# Reading a minibinder interface through its mutants

The target is a bacterial radical SAM core domain-containing protein.

Target sequence: MADQKITISTAGYLPGLERWKNEMPDVNIALSLHSPIKEKRDKLIPINKRYPLEEVLKYVQAIPEGKNRFVTYEYLLIQDFNDSDEDAHLTGKLLEGKNAYVSLIPFNPYPGTEYQRPELKTVENFKAILDSYQIPTLIRATKGDEILAACGQLNSLSVPRQSQL

Starting minibinder: GVKVYLDPDGLIVVYAELEEELFIIEVEGVKASKKEARKLKKFFEENPLTLTQIVKVLKEFAKQVRAGETLDFEHVLNDNQ

This is the structural model for those sequences.
């Protein structure tokens, strides 16, 4: 039991979060953040309209985790949408002092999308800004399109079949 | 539905469409074979599970794979689990 680590990434289905934290105290919860700005998050994560980020964060950050000491926030970086210095500073201010880890995931384009991957320099600059808020930040290397598509929660049409059993 | 992916490093990633959301569940600390991952996938396909039950099965999967045991998850679905 104690020799495995399970992480659940959620967009913030608040009724489930309350239940799962009680039922699974030893599971790591990662929040699909993707933007600190309501209008941008609404576009990437429709459930944000029902369960606003502010309310989700109060719950996630206020309730003690069993073995979890950090909350991981996933941030899908999309060129010219949520990758600006202002976006990074707002994210930093939101998470500063909250025992937060950030996983930056550069968008991997698929056919039919208008979205594009940011330049590496932009991604590294975004990380540097978050580092300046003392937020441990990891840029995740692409391991396969299915992971990025699922983490982004942008379009079920992009779920790849390459690693499917 | 529930889908099981095995990445090139042998890590299991589960995608579960539950309760109006897509959940991504990653299992660290174990490297699975294709055969093992297929057994897990079949179990999820044959058993409609809650998120909590999926996590319980994944914990048992990781334990059994690490120990080199024959995969059997039926006991996980009991109320006592």
């Amino acid at each position: 039991m104690a020799d495995q680590k399970i992480t659940i990434s959620t967009a913030g289905y608040l009724p489930g979060l309350e239940r799962w934290k009680n039922e699974m105290p030893d599971v790591n919860i990662a929040l699909s953040l993707h933007s600190p700005i309501k209008e941008k998050r609404d576009k990437l994560i429709p459930i944000n309209k029902r369960y606003p980020l502010e309310e989700v964060l109060k719950y996630v950050q206020a309730i003690p985790e069993g073995k979890n000491r950090f909350v991981t926030y996933e941030y899908l970086l999309i060129q010219d949408f949520n990758d600006s210095d202002e976006d990074a500073h707002l994210t930093g201010k939101l998470l500063e002092g909250k025992n937060a880890y950030v996983s930056l995931i550069p968008f991997n384009p698929y056919p039919g999308t208008e979205y594009q991957r940011p330049e590496l320099k932009t991604v590294e600059n975004f990380k540097a800004i978050l580092d300046s808020y003392q937020i441990p930040t990891l840029i995740r290397a692409t391991k396969g399109d299915e992971i990025l598509a699922a983490c982004g929660q942008l379009n079920s049409l992009s779920v790849p079949r390459q690693s499917q059993l | 539905g529930v889908k099981v992916y095995l990445d090139p490093d042998g890590l299991i990633v589960v995608y579960a469409e539950l309760e109006e959301e897509l959940f991504i569940i990653e299992v660290e600390g174990v490297k699975a074979s294709k055969k093992e991952a297929r057994k897990l996938k079949k179990f999820f396909e044959e058993n409609p599970l809650t998120l909590t039950q999926i996590v319980k099965v994944l914990k048992e999967f990781a334990k059994q794979v690490r120990a080199g045991e024959t995969l059997d998850f039926e006991h996980v679905l009991n109320d006592n689990q």

All structures and binding outcomes here are computed predictions, and none comes from an assay.

## 1. E19Q and L51A

The starting design is the template, the running best against which mutants are compared. Its loop residue Glu19 touches target Tyr13 and forms a salt bridge with Arg19, while Leu51, in the second helix, rests on target Ile8 and Trp20. The mutant underperforms badly in silico. No reliable binding arrangement emerges, so either the lost charge or the shortened hydrophobic side chain could be responsible.

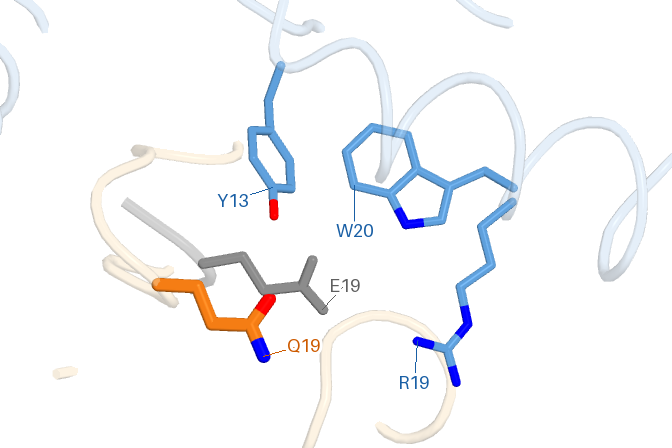
E19Q near target Tyr13, Arg19 and Trp20, with the old side chain gray, the new one orange and target residues blue. In every panel, a dashed line is a polar contact in that particular model; some don't hold up in repeat predictions, and the text doesn't count them.

## 2. E20Q and V55Y

Binder loop residue Glu20 pairs with target Arg50, and Val55, in the second helix, touches target Ile6, Ile8 and Met24. Predicted binding is about unchanged. Gln20 hydrogen-bonds to the same arginine, and Tyr55 exchanges target Ile8 for Val27, so both may be adequate substitutes.

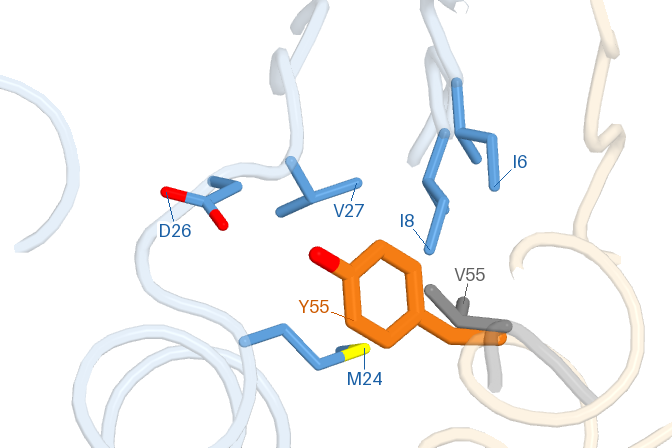
V55Y with target Ile6, Ile8, Met24 and Val27.

## 3. Y15E, F23Y and R66E

Tyr15, in the binder's second strand, contacts target Glu146, Ile147 and Ala150. Phe23, in the third, lies on target Thr10 and Trp20, and helical Arg66 pairs with target Asp3. The mutant matches the template in silico. Glu15 hydrogen-bonds to target Asp145's backbone despite their like charges, Tyr23 touches target Ile8 and Thr10, and Glu66 hydrogen-bonds to target Gln4. Gains and losses may cancel.

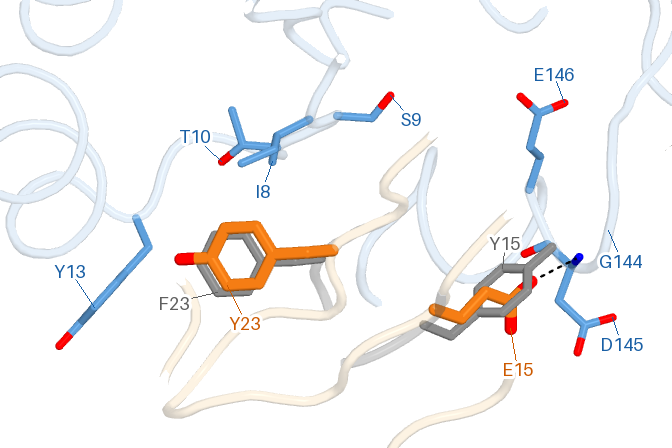
F23Y and Y15E with target Ile8, Thr10, Asp145 and Glu146.

## 4. E21H, E26N and V55L

In the binder's third strand, Glu21 hydrogen-bonds to target Thr10 and the backbone of Ala11 and Tyr13, while Glu26 pairs backbones with target Thr7. Val55 occupies its hydrophobic patch. This mutant is expected to be a weaker binder. Asn26 keeps the pairing and Leu55 touches target Ile8, Trp20 and Met24, but His21 merely rests against target Tyr13 and Ile47. The missing hydrogen bonds are a plausible cause, though untested alone.

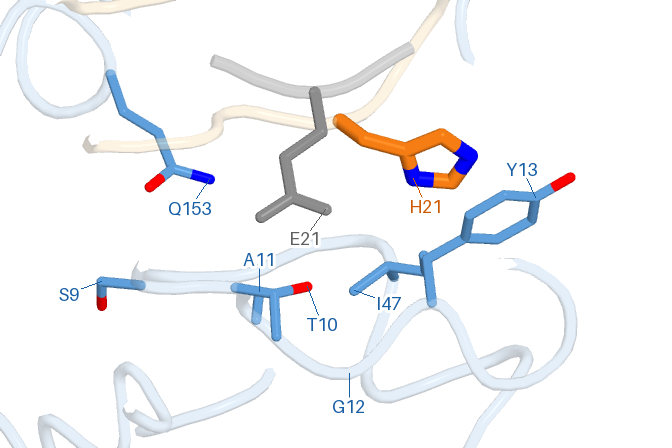
E21H with target Thr10, Ala11, Tyr13 and Ile47.

## 5. L22N

Leu22, in the binder's third strand, only grazes target Ser9 and Ala150. The mutant outperforms the template in silico and replaces it. Asn22 just brushes target Ser9, but the binder shifts, bringing its Glu20 against target Tyr13 and its Phe23 against target Ile8. Other contacts disappear, including the salt bridge to target Arg50, so the benefit has no clear explanation.

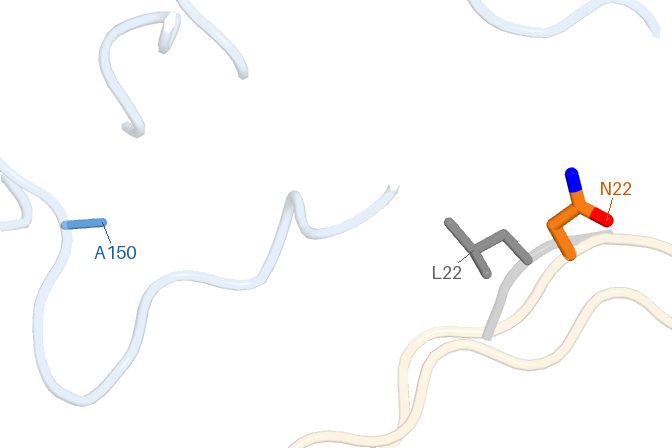
L22N beside target Ala150.

## 6. L11M and L51W

Leu11, in the binder's second strand, has no lasting target contact, whereas Leu51 now touches target Ile8, Trp20 and Met24. Weaker binding is predicted. Met11 stays out of contact, and Trp51 lies against target Arg19 and Trp20 as the binder shifts. The indole may be too bulky for leucine's niche.

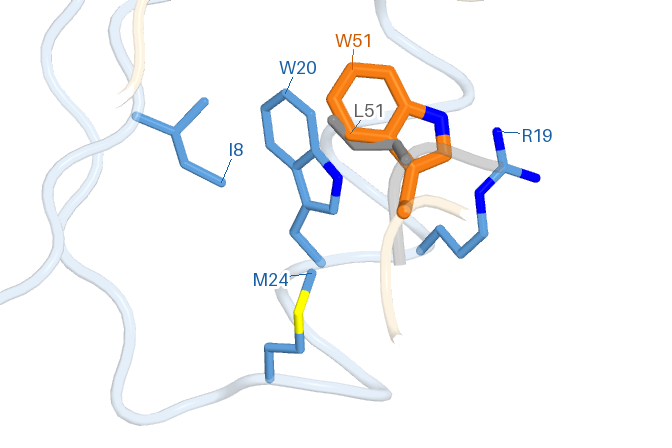
L51W with target Ile8, Arg19, Trp20 and Met24.

## 7. E46K

Glu46, in the binder's first helix, makes no stable target contact. Reversing its charge leaves predicted binding much the same. The binder moves, but Lys46 also finds no partner, suggesting that charge matters little here.

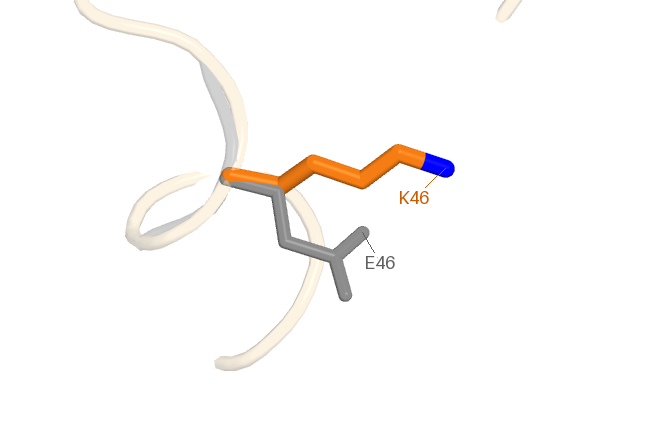
E46K, with the old binder overlaid on the new pose and no target residue near enough to draw.

## 8. V55T

In the current template, Val55 leans on target Met24. The mutant underperforms in silico. Thr55 touches target Ile6 and Met24 in a shifted pose. Threonine resembles valine in shape, so the likely cost is a hydroxyl held close to hydrophobic neighbors, without the large nonpolar ring that tyrosine supplies.

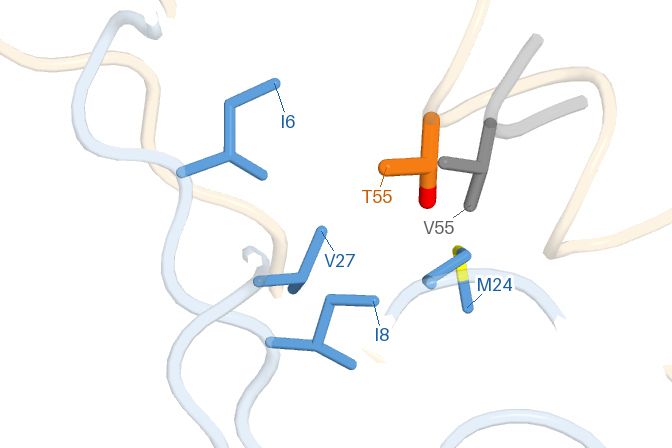
V55T with target Ile6, Ile8, Met24 and Val27.

## 9. P8K, E17P and F23Y

Binder Pro8, in a loop, and Glu17, in the second strand, lack steady target contacts. Phe23 lies on target Ile8 and Trp20. The mutant is expected to be a stronger binder and becomes the template.

Lys8 and Pro17 remain out of contact, while Tyr23 adds packing on target Thr10 and a hydrogen bond to Trp20. The binder shifts, restoring salt bridges to target Arg19 and Arg50. The hydrogen bond, absent in mutant 3, may help, but the three mutations share the credit.

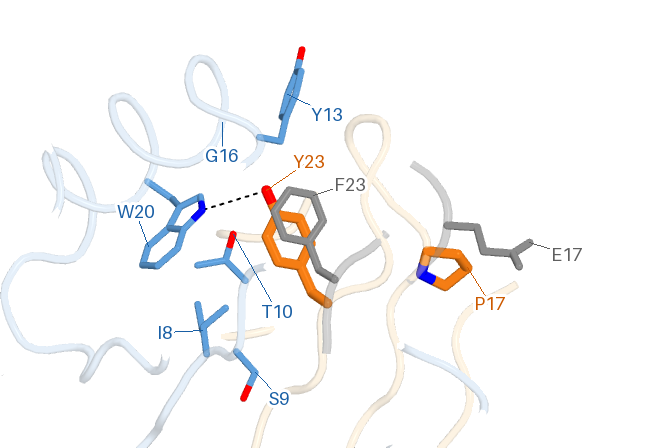
F23Y and E17P with target Ile8, Thr10, Tyr13 and Trp20.

## 10. Y23V

Binder Tyr23 covers target Ile8, Thr10 and Trp20, hydrogen-bonding to the last. With valine, the design underperforms in silico. Val23 still reaches target Ile8 and Trp20 but loses Thr10 and the hydrogen bond, and binder Glu19 releases target Tyr13 and Arg19. Tyrosine's ring, its hydroxyl or both appear useful.

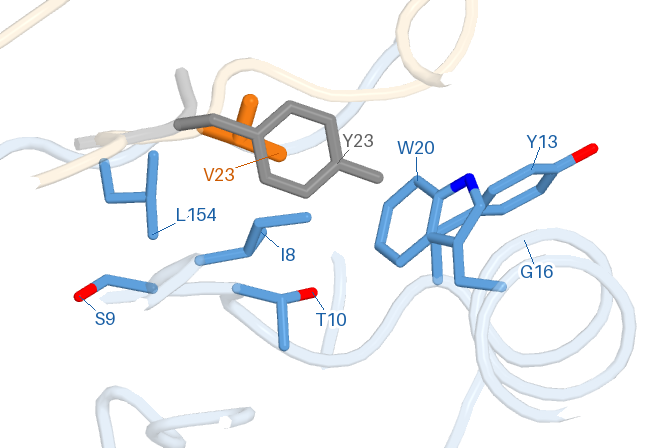
Y23V with target Ile8, Thr10 and Trp20.

## 11. E21D and I24Y

Binder Glu21 hydrogen-bonds along target Thr10 to Tyr13, and Ile24, in the same strand, pairs backbones with target Ser9. Binding is expected to be comparable. Asp21 keeps these bonds except the one to target Gly12, and Tyr24 preserves the pairing while leaning on target Ser9. A shorter carboxylate seems sufficient.

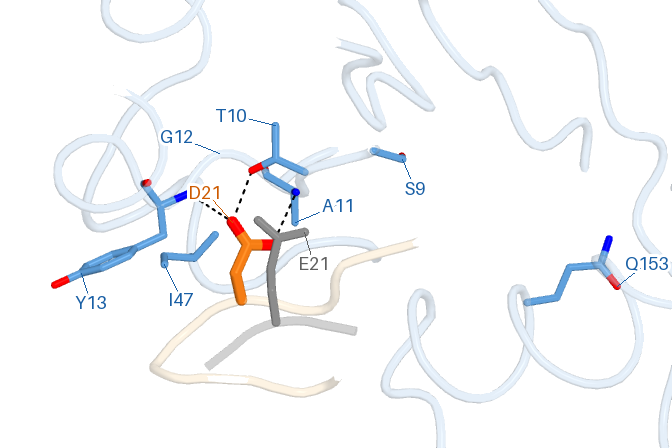
E21D with target Thr10, Ala11, Gly12 and Tyr13.

## 12. Y23F, K41L and L51F

Binder Tyr23 and Leu51 both touch target Ile8 and Trp20, while Lys41, in the first helix, skims target Gln164 and Leu165. A much weaker binder is predicted. Phe23 loses target Ile8 and the Trp20 hydrogen bond, Leu41 has no steady contact, and Phe51 adds target Met24. Binder Thr52 and Val55 lose packing, so the bulkier Phe51 may displace their helix, although no mutation is isolated.

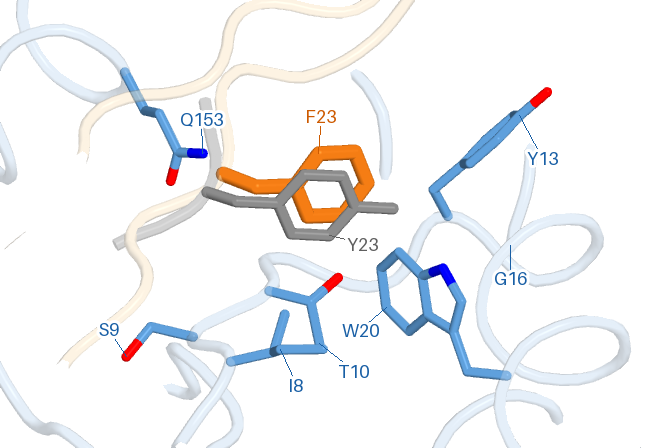
Y23F with target Ile8, Thr10, Tyr13 and Trp20.

## 13. E19L and K34V

Binder Glu19 touches target Tyr13 and pairs with Arg19. Lys34, in the first helix, has no regular partner on the target. This mutant outperforms the template in silico and is carried forward.

Neither new residue makes steady contact, but binder Glu20 switches from target Arg50 to Arg19. That handover may compensate for losing Glu19, without clearly explaining the gain. It also makes L51A the likelier cause of mutant 1's outcome.

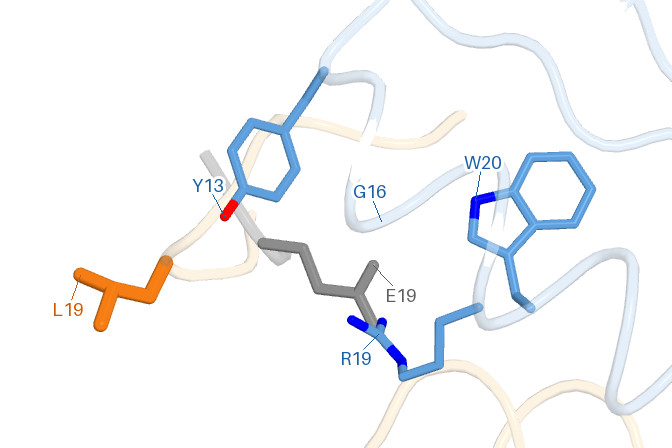
E19L with target Tyr13, Arg19 and Trp20.

## 14. L6W and E26W

Leu6, in the binder's first strand, has no persistent target contact. Glu26 pairs backbones with target Thr7 and forms a salt bridge with Arg140, close to the like-charged Glu74. The mutant is expected to bind more weakly.

Trp6 makes no steady contact. Trp26 keeps the pairing, rests on target Thr7 and hydrogen-bonds to Ser9. However, the salt bridge is gone, and the shifted binder loses Tyr23's hydrogen bond to target Trp20. These losses may outweigh the new contacts.

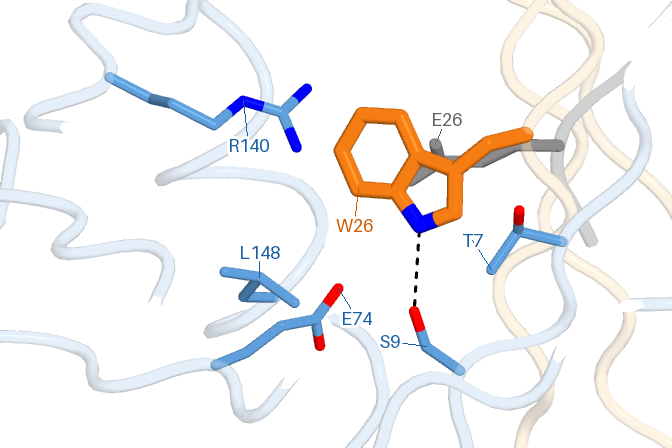
E26W with target Thr7, Ser9, Glu74 and Arg140.

## 15. E26M, E28M and R66L

Glu26 and Glu28, in the binder's third strand, pair backbones with target Thr7 and Lys5, and Glu26 also bridges to target Arg140. Arg66 touches target Asp3 and hydrogen-bonds to Gln4. In silico, the mutant underperforms by a wide margin. No dependable pose is found, perhaps because hydrophobic side chains suit these polar surroundings poorly.

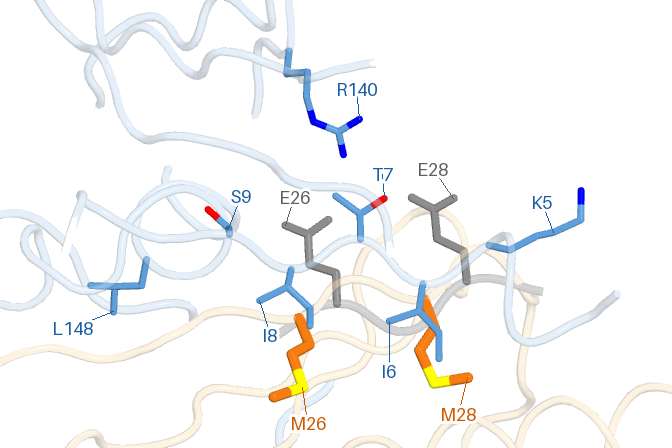
E26M and E28M with target Lys5, Thr7 and Arg140.

## 16. I24V and E28D

Binder Ile24 pairs with target Ser9's backbone and touches Leu148, while Glu28 pairs with target Lys5. Predicted binding is far weaker. Both backbone pairings survive, but Val24 loses target Leu148 and the shifted binder's Thr52 leaves target Met24. Aspartate's low strand propensity may contribute, though the contacts hardly explain so large a drop.

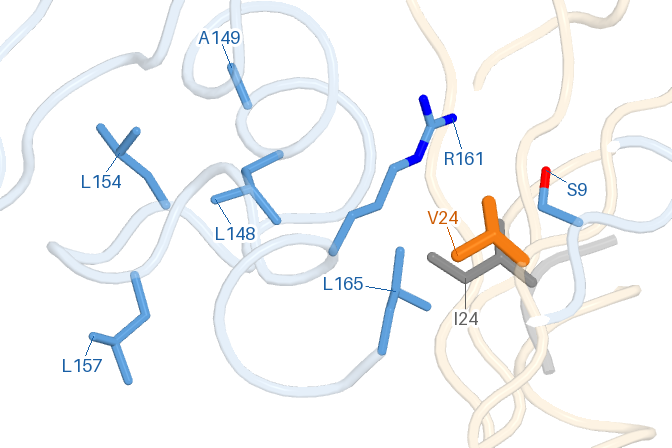
I24V with target Ser9, Leu148 and Leu154.

## 17. L6M, E26D and E28M

Binder Leu6 lacks steady contact, while Glu26 and Glu28 pair with the target strand, Glu26 also reaching target Arg140. The mutant underperforms sharply in silico.

Met6 brushes the target's C-terminal tail and Met28 rests on target Lys5. Asp26 retains backbone pairing but loses the salt bridge, probably through shorter reach. The binder shifts, gaining other tail contacts but losing side-chain hydrogen bonds to target Trp20 and Gln4. Any of the mutations could contribute.

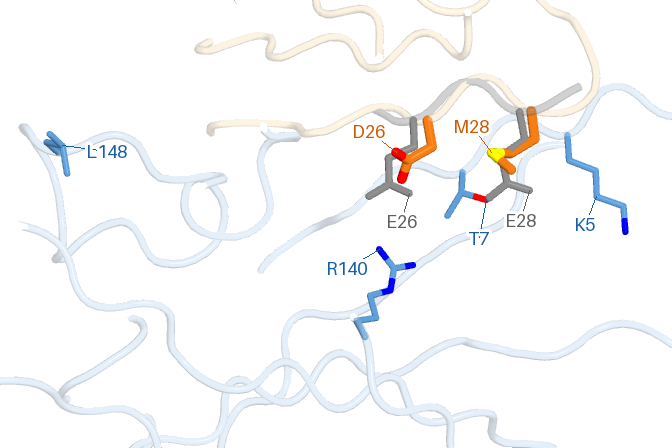
E26D and E28M with target Lys5, Thr7 and Arg140.

## What the predictions favor

The best design is mutant 13, which carries P8K, E17P, E19L, L22N, F23Y and K34V. It is expected to be a far stronger binder than the starting design, and its interface is modelled with confidence.

Final sequence: GVKVYLDKDGLIVVYAPLLEENYIIEVEGVKASVKEARKLKKFFEENPLTLTQIVKVLKEFAKQVRAGETLDFEHVLNDNQ

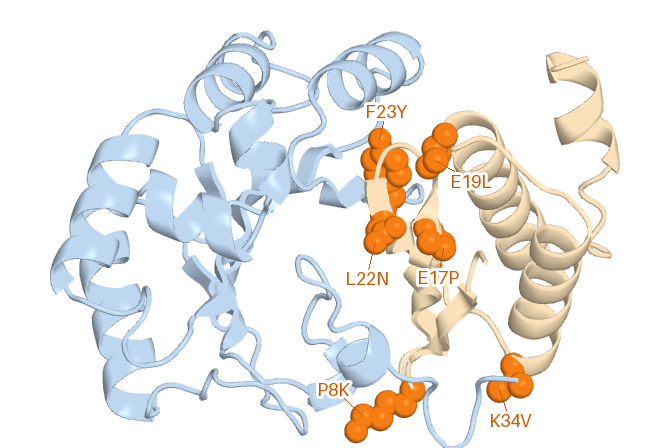
The final complex, with the target pale blue, the binder pale orange and side chains that differ from the start as orange spheres.

The predictions favor a binder strand whose residues 24, 26 and 28 pair with target Ser9, Thr7 and Lys5. Backbone pairing alone appears insufficient: every mutant replacing Glu26 or Glu28 fares worse, although always with accompanying mutations. Glutamate at 26 reaches target Arg140, a carboxylate at 21 hydrogen-bonds to the Thr10 to Tyr13 segment, and Glu20 supplies a partner for target Arg19.

The target's hydrophobic patch of Ile6, Ile8, Trp20 and Met24 is well served by tyrosine at binder position 23, leucine at 51 and valine at 55, where tyrosine also seems tolerated. Isoleucine or tyrosine appears suitable at 24.

The predictions argue against valine at 23 and threonine at 55. Less certainly, because these changes come in combinations, they discourage shrinking or enlarging Leu51, placing histidine at 21, and shortening or neutralizing Glu26 and Glu28.